# Nanobody mutations against the THUMP domain of *Aliivibrio salmonicida* tRNA sulfurtransferase

Target sequence: NQVLTAVTHTPGIHHTLEVKQTAFADMHDIYEQCLEMNREIIEGKTFCVRVKRRGTHPFTSIELERYVGGGLNQAVESAKVKLKNPDVTVKFEVENEKLNLVIAR

Starting nanobody, numbered sequentially along the chain: QVQLQESGGGLVQAGGSLRLSCTTSGLTSRIYLLSWFRQAPGEEREFVGAIDYDDGRTDYADSVKGRFTISRDNAKNTFYLQMNSLKTEDTAVYYCAAKLLDPYGTPGSEYYWGQGTQVTVSS

The two are predicted to dock like this:
């Protein structure tokens, strides 16, 4: 497990994000890791899942978003999926064999 | 019981553009994902890109990002693959394919395939 800092560039504004980089076996493993990191953050709130994908995988980002979102919705009874203007966006990236989970501040 | 039919394939010079269409019919209310694949002679079928049926978000293979765009028409029965800056490596049979929700609303894993349309890019 590694914590990495990513810098995003917007003209006039610089942002840094901390990410936890891990391995994953499949979509279910990604879901489990996302649940552990995000359970408390999404309790009692509306949320959506957004995935950025690079490389070749047996799934699309769309499939992974739906898989993880459905799983979180079932596991966290007080949370509710909302695709437009949710309280929380659960965001992560899948690069080749690596999963980058965004650490909330 | 979903049917998909591709059209718009043909011969195009390298650097050119071509638009493929995929018309869907049958049990279209259950489609959640529309994907494009391609297969060159002697190669395995390769993912090109996909579009979410509900919100229109897209996902692309690295090899086509910035050159290919998937879109859906207002009638929601036709999907397009706009291919720009074509290269000879893009020569293949292009397939559209759909995944459906099961009767309980759970995403199914099986693709339902169209017949394919040939795209040939000459130098």
């Amino acid at each position: 497990n590694q914590v990495l800092t990513a810098v995003t560039h917007t003209p006039g504004i610089h942002h840094t994000l901390e990410v936890k980089q891990t391995a994953f076996a499949d979509m279910h493993d990604i879901y489990e890791q996302c649940l552990e990191m995000n359970r408390e953050i999404i309790e009692g709130k509306t949320f959506c899942v957004r995935v950025k994908r690079r490389g070749t995988h047996p799934f699309t980002s769309i499939e992974l978003e739906r898989y993880v979102g459905g799983g979180l919705n079932q596991a966290v009874e007080s949370a509710k999926v909302k695709l437009k203007n949710p309280d929380v966006t659960v965001k992560f990236e899948v690069e080749n064999e690596k999963l980058n989970l965004v650490i909330a501040r | 019981q979903v049917q998909l039919q591709e059209s718009g394939g043909g011969l195009v010079q390298a650097g050119g553009s071509l638009r493929l269409s995929c018309t869907t019919s049958g049990l279209t209310s259950r489609i959640y994902l529309l994907s494009w694949f391609r297969q060159a002679p002697g190669e395995e079928r390769e993912f090109v890109g996909a579009i979410d049926y509900d919100d229109g978000r897209t996902d692309y293979a690295d090899s086509v990002k910035g050159r290919f765009t998937i879109s859906r028409d207002n009638a929601k029965n036709t999907f397009y693959l706009q291919m720009n800056s074509l290269k000879t490596e893009d020569t293949a049979v292009y397939y559209c394919a759909a995944k459906l929700l099961d009767p309980y609303g759970t995403p199914g894993s099986e693709y339902y395939w169209g017949q394919g349309t040939q795209v040939t890019v000459s130098s």

All structures here, and every gain, loss or lack of change, are computational estimates rather than measurements.

## Step 1: I51T/D59Y

I51T/D59Y strongly underperforms the starting design, the initial reference, in silico. In CDR2, Ile51 only grazes target Ile62, whereas Asp59 forms a salt bridge with target Arg53, rests against Thr60 and Ser61, and hydrogen-bonds to the Ser61 backbone. The mutant cannot be placed reliably. Losing the carboxylate is a plausible cause, although the mutations are not separated here.

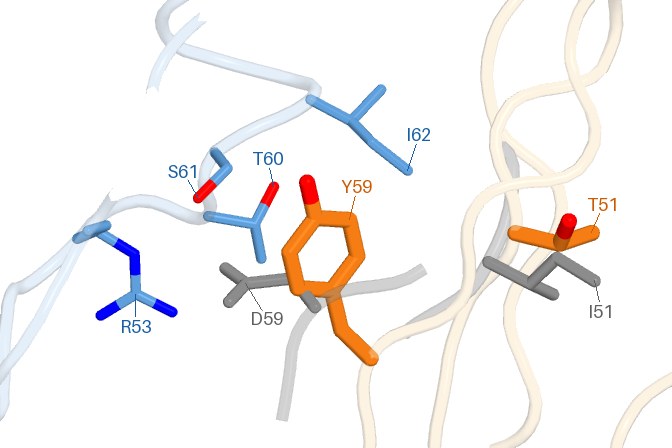
D59Y and I51T near target Arg53, Thr60, Ser61 and Ile62, with old side chains gray, new ones orange and target residues blue. In every panel, a dashed line is a polar contact in that particular model; the description keeps to bonds found in a majority of the models.

## Step 2: D52N/D54S/R57G

D52N/D54S/R57G is expected to be a much weaker binder. In the reference, CDR2 residues Asp52 and Asp54 pair with target Arg66, and Asp52 also touches Ile62. Binder Arg57 pairs with target Glu65 and lies against the like-charged Arg50. Neutral replacements cannot form these salt bridges, which may be why no dependable binding mode emerges.

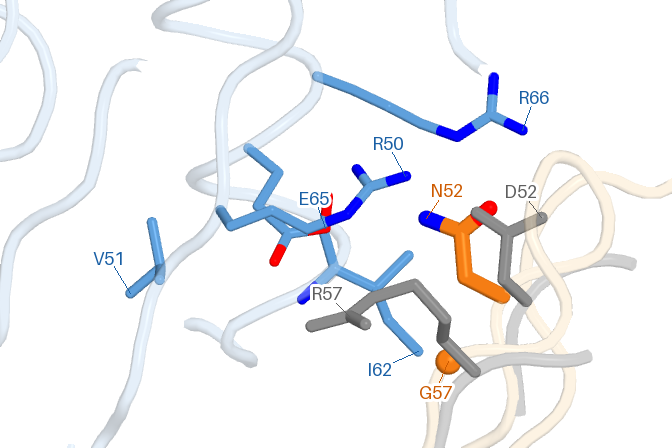
R57G and D52N, overlaid on the reference pose, near target Arg50, Ile62, Glu65 and Arg66.

## Step 3: T58E

The calculation heavily disfavors T58E. CDR2 residue Thr58 has only marginal contact with target Ser61 and Ile62, yet the mutant's position on the target becomes uncertain. The contacts do not explain so large an effect. A longer, charged side chain may disturb the segment that holds binder Arg57 and Asp59.

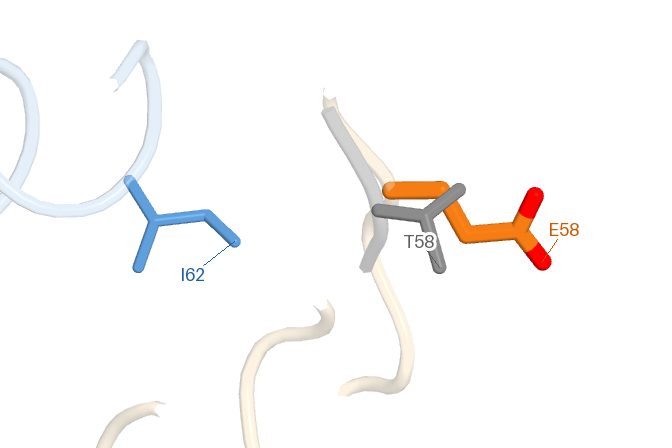
T58E beside target Ile62.

## Step 4: I51V/D54W/T58F

I51V/D54W/T58F is far inferior by the score. Binder Ile51 and Thr58 only skim the target around Ile62, while Asp54 pairs with target Arg66. The mutations remove that charge and add bulky rings to CDR2. Either could account for the poorly defined complex.

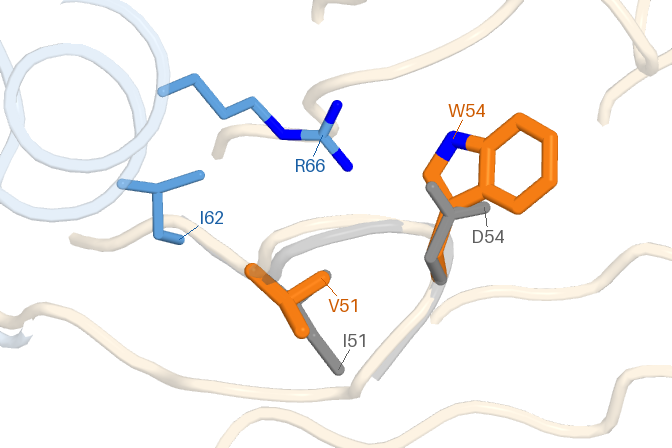
D54W and I51V, superposed on the reference pose, with target Ile62 and Arg66.

## Step 5: Y32D/L33W

Y32D/L33W is predicted to bind much more weakly. In CDR1, Tyr32 lies against target Arg66, and Leu33 against Ile62 and Glu63. Aspartate gives up the aromatic surface and tryptophan may crowd the target helix, but without a reliable mutant structure neither can be singled out.

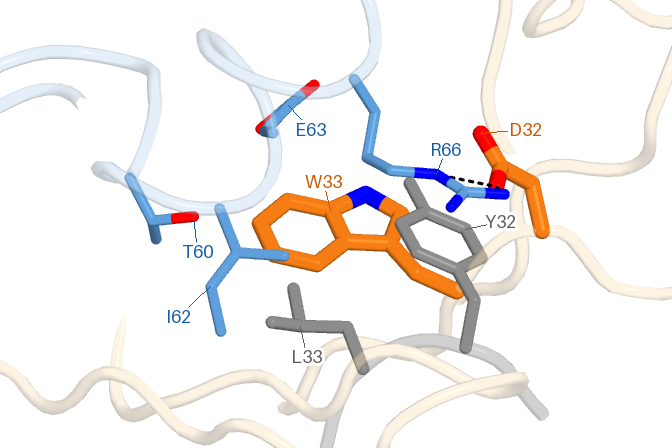
L33W and Y32D facing target Thr60, Ile62, Glu63 and Arg66.

## Step 6: I51T

I51T outperforms the starting design in silico and becomes the reference. Binder Thr51 grazes target Ile62 just as isoleucine does, so the contacts leave the gain unexplained. Because this mutation is favorable alone, the loss in step 1 points to D59Y.

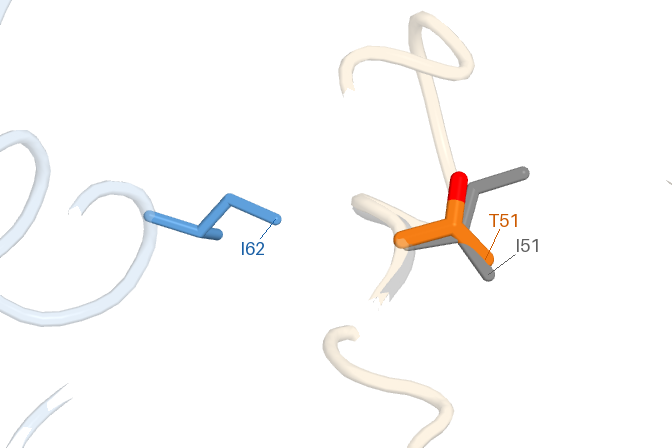
I51T next to target Ile62.

## Step 7: S29D/T58E

S29D/T58E is strongly disfavored by the calculation, and its placement is unresolved. CDR1 residue Ser29 has no persistent contact with the target, and binder Thr58 only brushes target Ser61. T58E alone causes a large loss in step 3 and may suffice here, leaving the effect of S29D unknown.

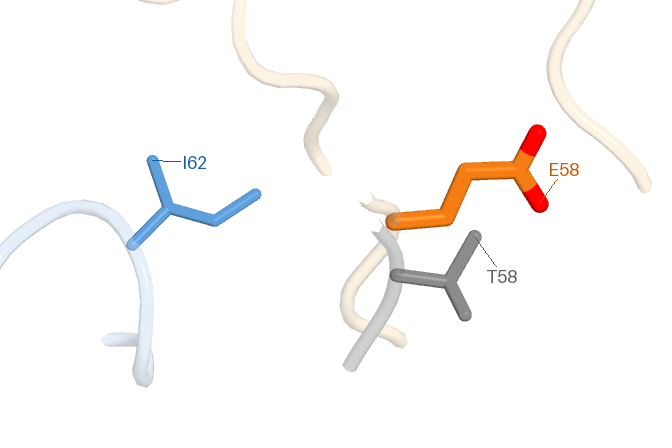
T58E near target Ile62.

## Step 8: D55G

With D55G, the nanobody is expected to be a far weaker binder. CDR2 residue Asp55 lies at the edge of contact with target Arg50, and the glycine mutant has no well-defined binding mode. Charge or loop flexibility could matter in this background, but so faint a contact offers no clear explanation.

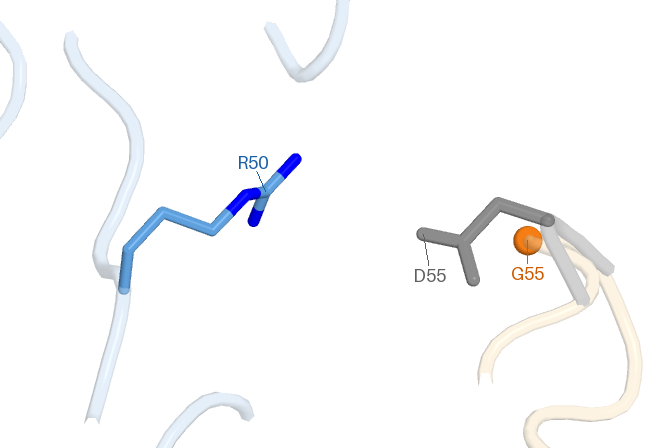
D55G with target Arg50.

## Step 9: G108L

G108L is inferior to the reference by the score. Neither glycine nor leucine at this CDR3 position engages the target consistently. Elsewhere, binder Lys65 comes close to target Arg54, and repulsion between these positive charges may contribute to an indirect penalty.

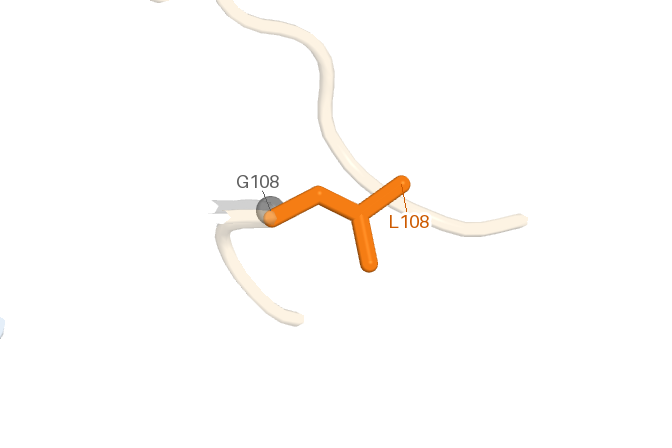
G108L, with no target residue close enough to be drawn.

## Step 10: R57I/D59S/K99Y

R57I/D59S/K99Y underperforms by a wide margin in silico. In the reference, binder Arg57 pairs with target Glu65 and binder Asp59 with target Arg53, while CDR3 residue Lys99 both leans on and pairs with target Glu63. The mutant cannot be positioned with confidence, probably because these complementary charges disappear together.

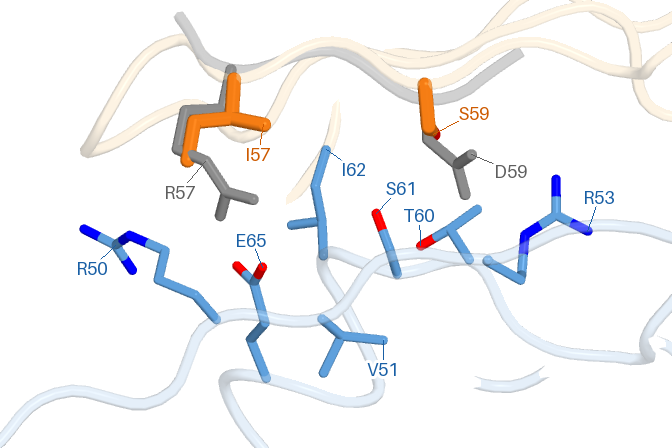
D59S and R57I, laid onto the reference pose, near target Arg50, Arg53, Ser61 and Glu65.

## Step 11: K99R

K99R is far inferior by the score. Arginine retains the positive charge that binder Lys99 presents to target Glu63, yet no trustworthy complex results. This suggests that charge alone is insufficient, and that the broader guanidinium group fits less well than the slim lysine side chain.

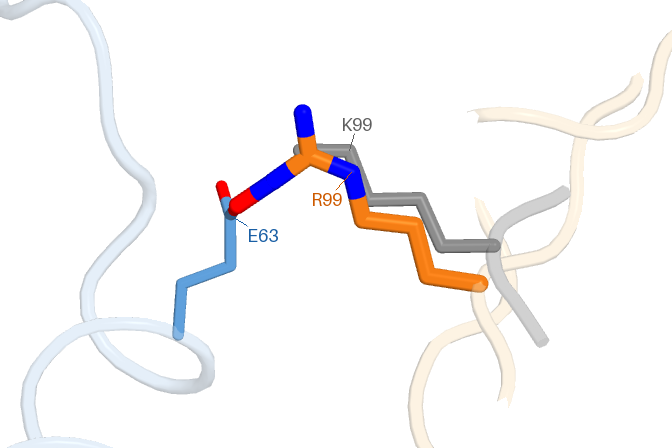
K99R opposite target Glu63.

## Step 12: Y32W/D55G/Y104R

Y32W/D55G/Y104R is favored by the calculation and becomes the reference. Binder Trp32 keeps the tyrosine's contact with target Arg66 and also reaches Glu63, consistent with its larger ring. Binder Gly55 loses the faint contact with target Arg50, and CDR3 position 104 has no lasting contact before or after.

Binder Arg57 now touches target Ile62, while Asp52 leaves it, and binder Asp52 and Asp54 both lose their salt bridges to target Arg66. Those bridges are evidently dispensable in this model. The gain cannot be assigned to any one mutation, and the contrast with step 8 shows that the effect of D55G depends on context.

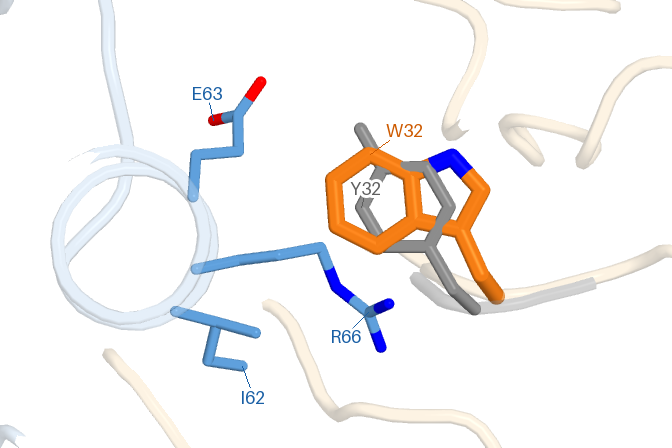
Y32W against target Ile62, Glu63 and Arg66.

## Step 13: A50Y/R57W/D59R

A50Y/R57W/D59R is expected to be a much weaker binder, with no settled placement. The small CDR2 residue Ala50 just reaches target Thr60 and Ile62, so tyrosine may lack room. Binder Trp57 cannot form the salt bridge to target Glu65, and Arg59 puts a positive charge where aspartate pairs with target Arg53. Any of these could contribute.

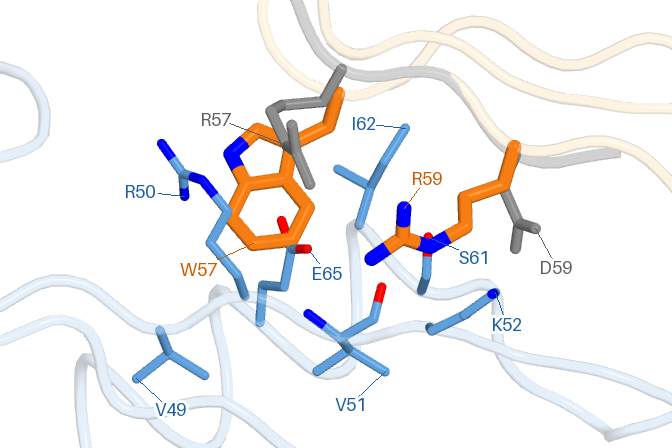
R57W and D59R, overlaid on the reference pose, near target Arg50, Ser61, Ile62 and Glu65.

## Step 14: W32F/T51I/T106Y

In silico, W32F/T51I/T106Y greatly underperforms the reference. Phenylalanine offers less surface than binder Trp32 to target Glu63 and Arg66, and T51I reverses the favorable mutation beside target Ile62. CDR3 residue Thr106 makes no regular target contact. The predicted complex is too uncertain to apportion the loss.

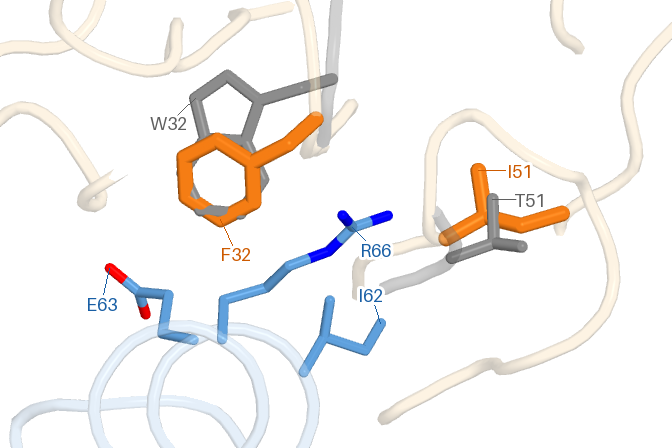
W32F and T51I with target Ile62, Glu63 and Arg66.

## Step 15: R57K/D59S

R57K/D59S is heavily disfavored by the calculation and yields no reliable structure. Lysine keeps the charge that binder Arg57 offers target Glu65, but may not reproduce its fit against Arg50 and Ile62. Binder Ser59 cannot form the salt bridge to target Arg53. The result agrees with earlier losses involving position 59, although R57K may share responsibility.

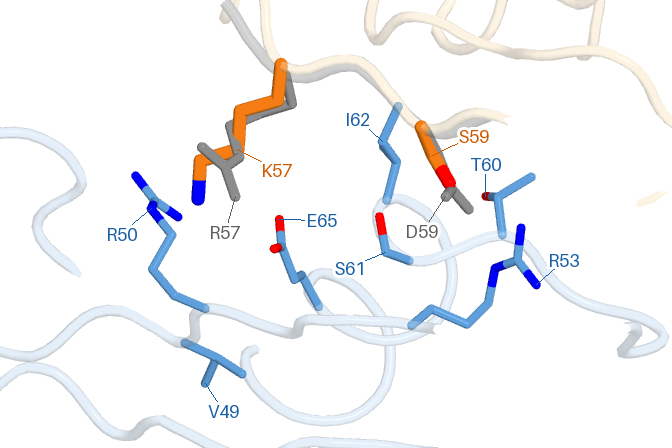
R57K and D59S, superposed on the reference pose, near target Arg50, Arg53, Ile62 and Glu65.

## Step 16: Y53R/T106N

Y53R/T106N is expected to be a stronger binder and becomes the reference. Neither binder position, 53 in CDR2 or 106 in CDR3, holds a stable contact with the target before or after mutation. The contacts therefore do not explain the gain, which may arise indirectly through loop conformation.

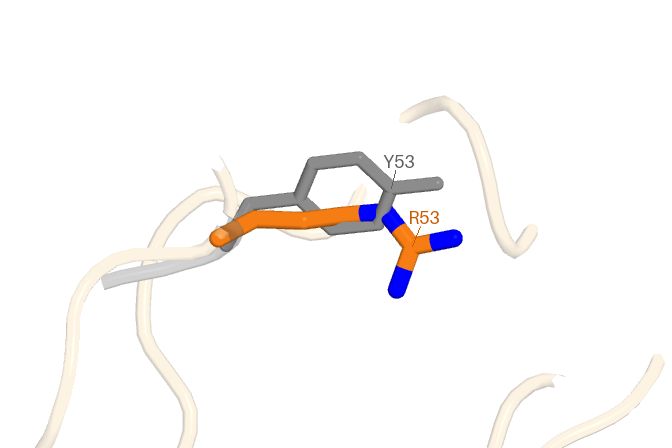
Y53R, with no target residue near enough to be shown.

## Step 17: W32Y

W32Y is inferior by the score. Binder Tyr32 still lies against target Arg66 but no longer reaches Glu63, and binder Asp52 regains contact with target Ile62 without offsetting the loss. This reversion isolates a preference for tryptophan in this background, probably because its ring spans both target residues.

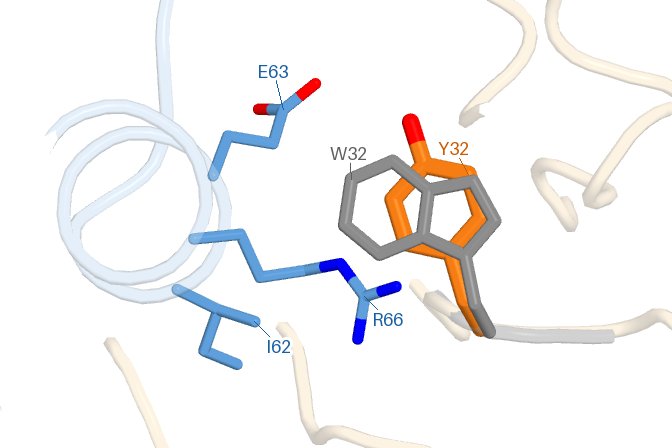
W32Y beside target Ile62, Glu63 and Arg66.

## Step 18: D59I/P107F

D59I/P107F falls far below the reference in silico. Isoleucine can replace neither the salt bridge from binder Asp59 to target Arg53 nor its hydrogen bond to the Ser61 backbone. CDR3 residue Pro107 rests against target Arg66 in the reference, and phenylalanine alters both that surface and the loop's rigidity. Either mutation could leave the binding mode undetermined.

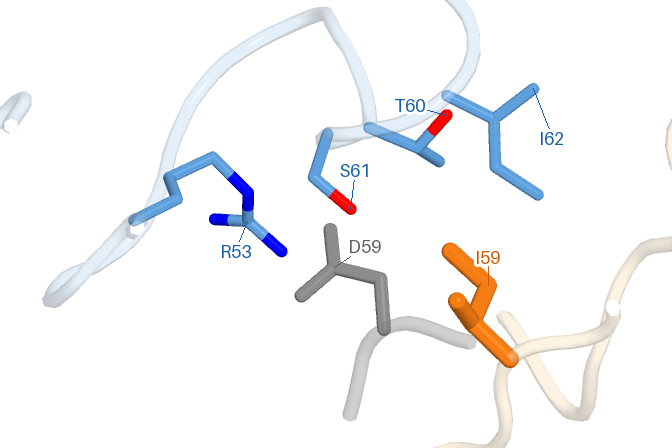
D59I near target Arg53, Thr60, Ser61 and Ile62.

## Step 19: T51L/R57D/T58Y

The calculation strongly disfavors T51L/R57D/T58Y, which has no dependable placement. Binder Asp57 would likely repel target Glu65, the partner of Arg57. Larger residues also replace binder Thr51 and Thr58, which only graze the target around Ile62. Charge reversal and distortion of CDR2 are both plausible causes.

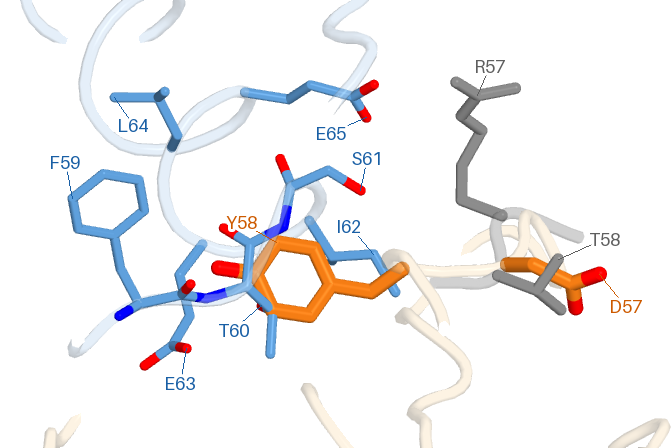
R57D and T58Y, laid onto the reference pose, near target Ser61, Ile62 and Glu65.

## Final design and what the predictions favor

The best design is the reference from step 16, carrying Y32W/I51T/Y53R/D55G/Y104R/T106N. It is far superior to the starting nanobody by the score, and its interface is predicted with confidence.

Final sequence: QVQLQESGGGLVQAGGSLRLSCTTSGLTSRIWLLSWFRQAPGEEREFVGATDRDGGRTDYADSVKGRFTISRDNAKNTFYLQMNSLKTEDTAVYYCAAKLLDPRGNPGSEYYWGQGTQVTVSS

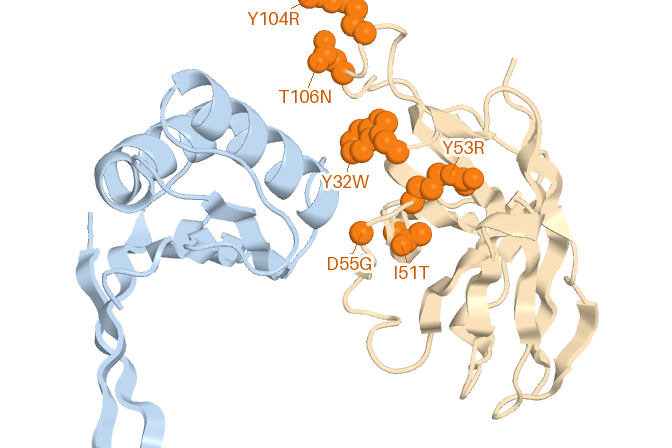
The final complex, with the target pale blue, the binder pale orange and side chains that differ from the start as orange spheres.

The predictions favor a binder that covers the helical surface from target Ser61 to Arg66 and matches the charges around it. Binder Trp32 supplies a broad aromatic face to target Glu63 and Arg66, Leu33 a nonpolar contact with Ile62 and Glu63, and Pro107 further contact with Arg66. Framework Phe47 covers target Thr60, while the backbone of binder Tyr60 hydrogen-bonds to target Arg53 and binder Asp62 to the backbone of target Gly55.

The favored charges are aspartate at binder position 59 for target Arg53, arginine at 57 for target Glu65, and lysine at 99 for target Glu63. Every variant altering these positions fares far worse, although only K99R is tested alone. Salt bridges to target Arg66 appear optional.

At the margins of the interface, the calculations prefer threonine at binder positions 51 and 58 and glycine at 108. They argue against removing or reversing the paired charges, shrinking the ring at 32, and placing glutamate at 58, and they give no support to added bulk at 33, 50 or 58.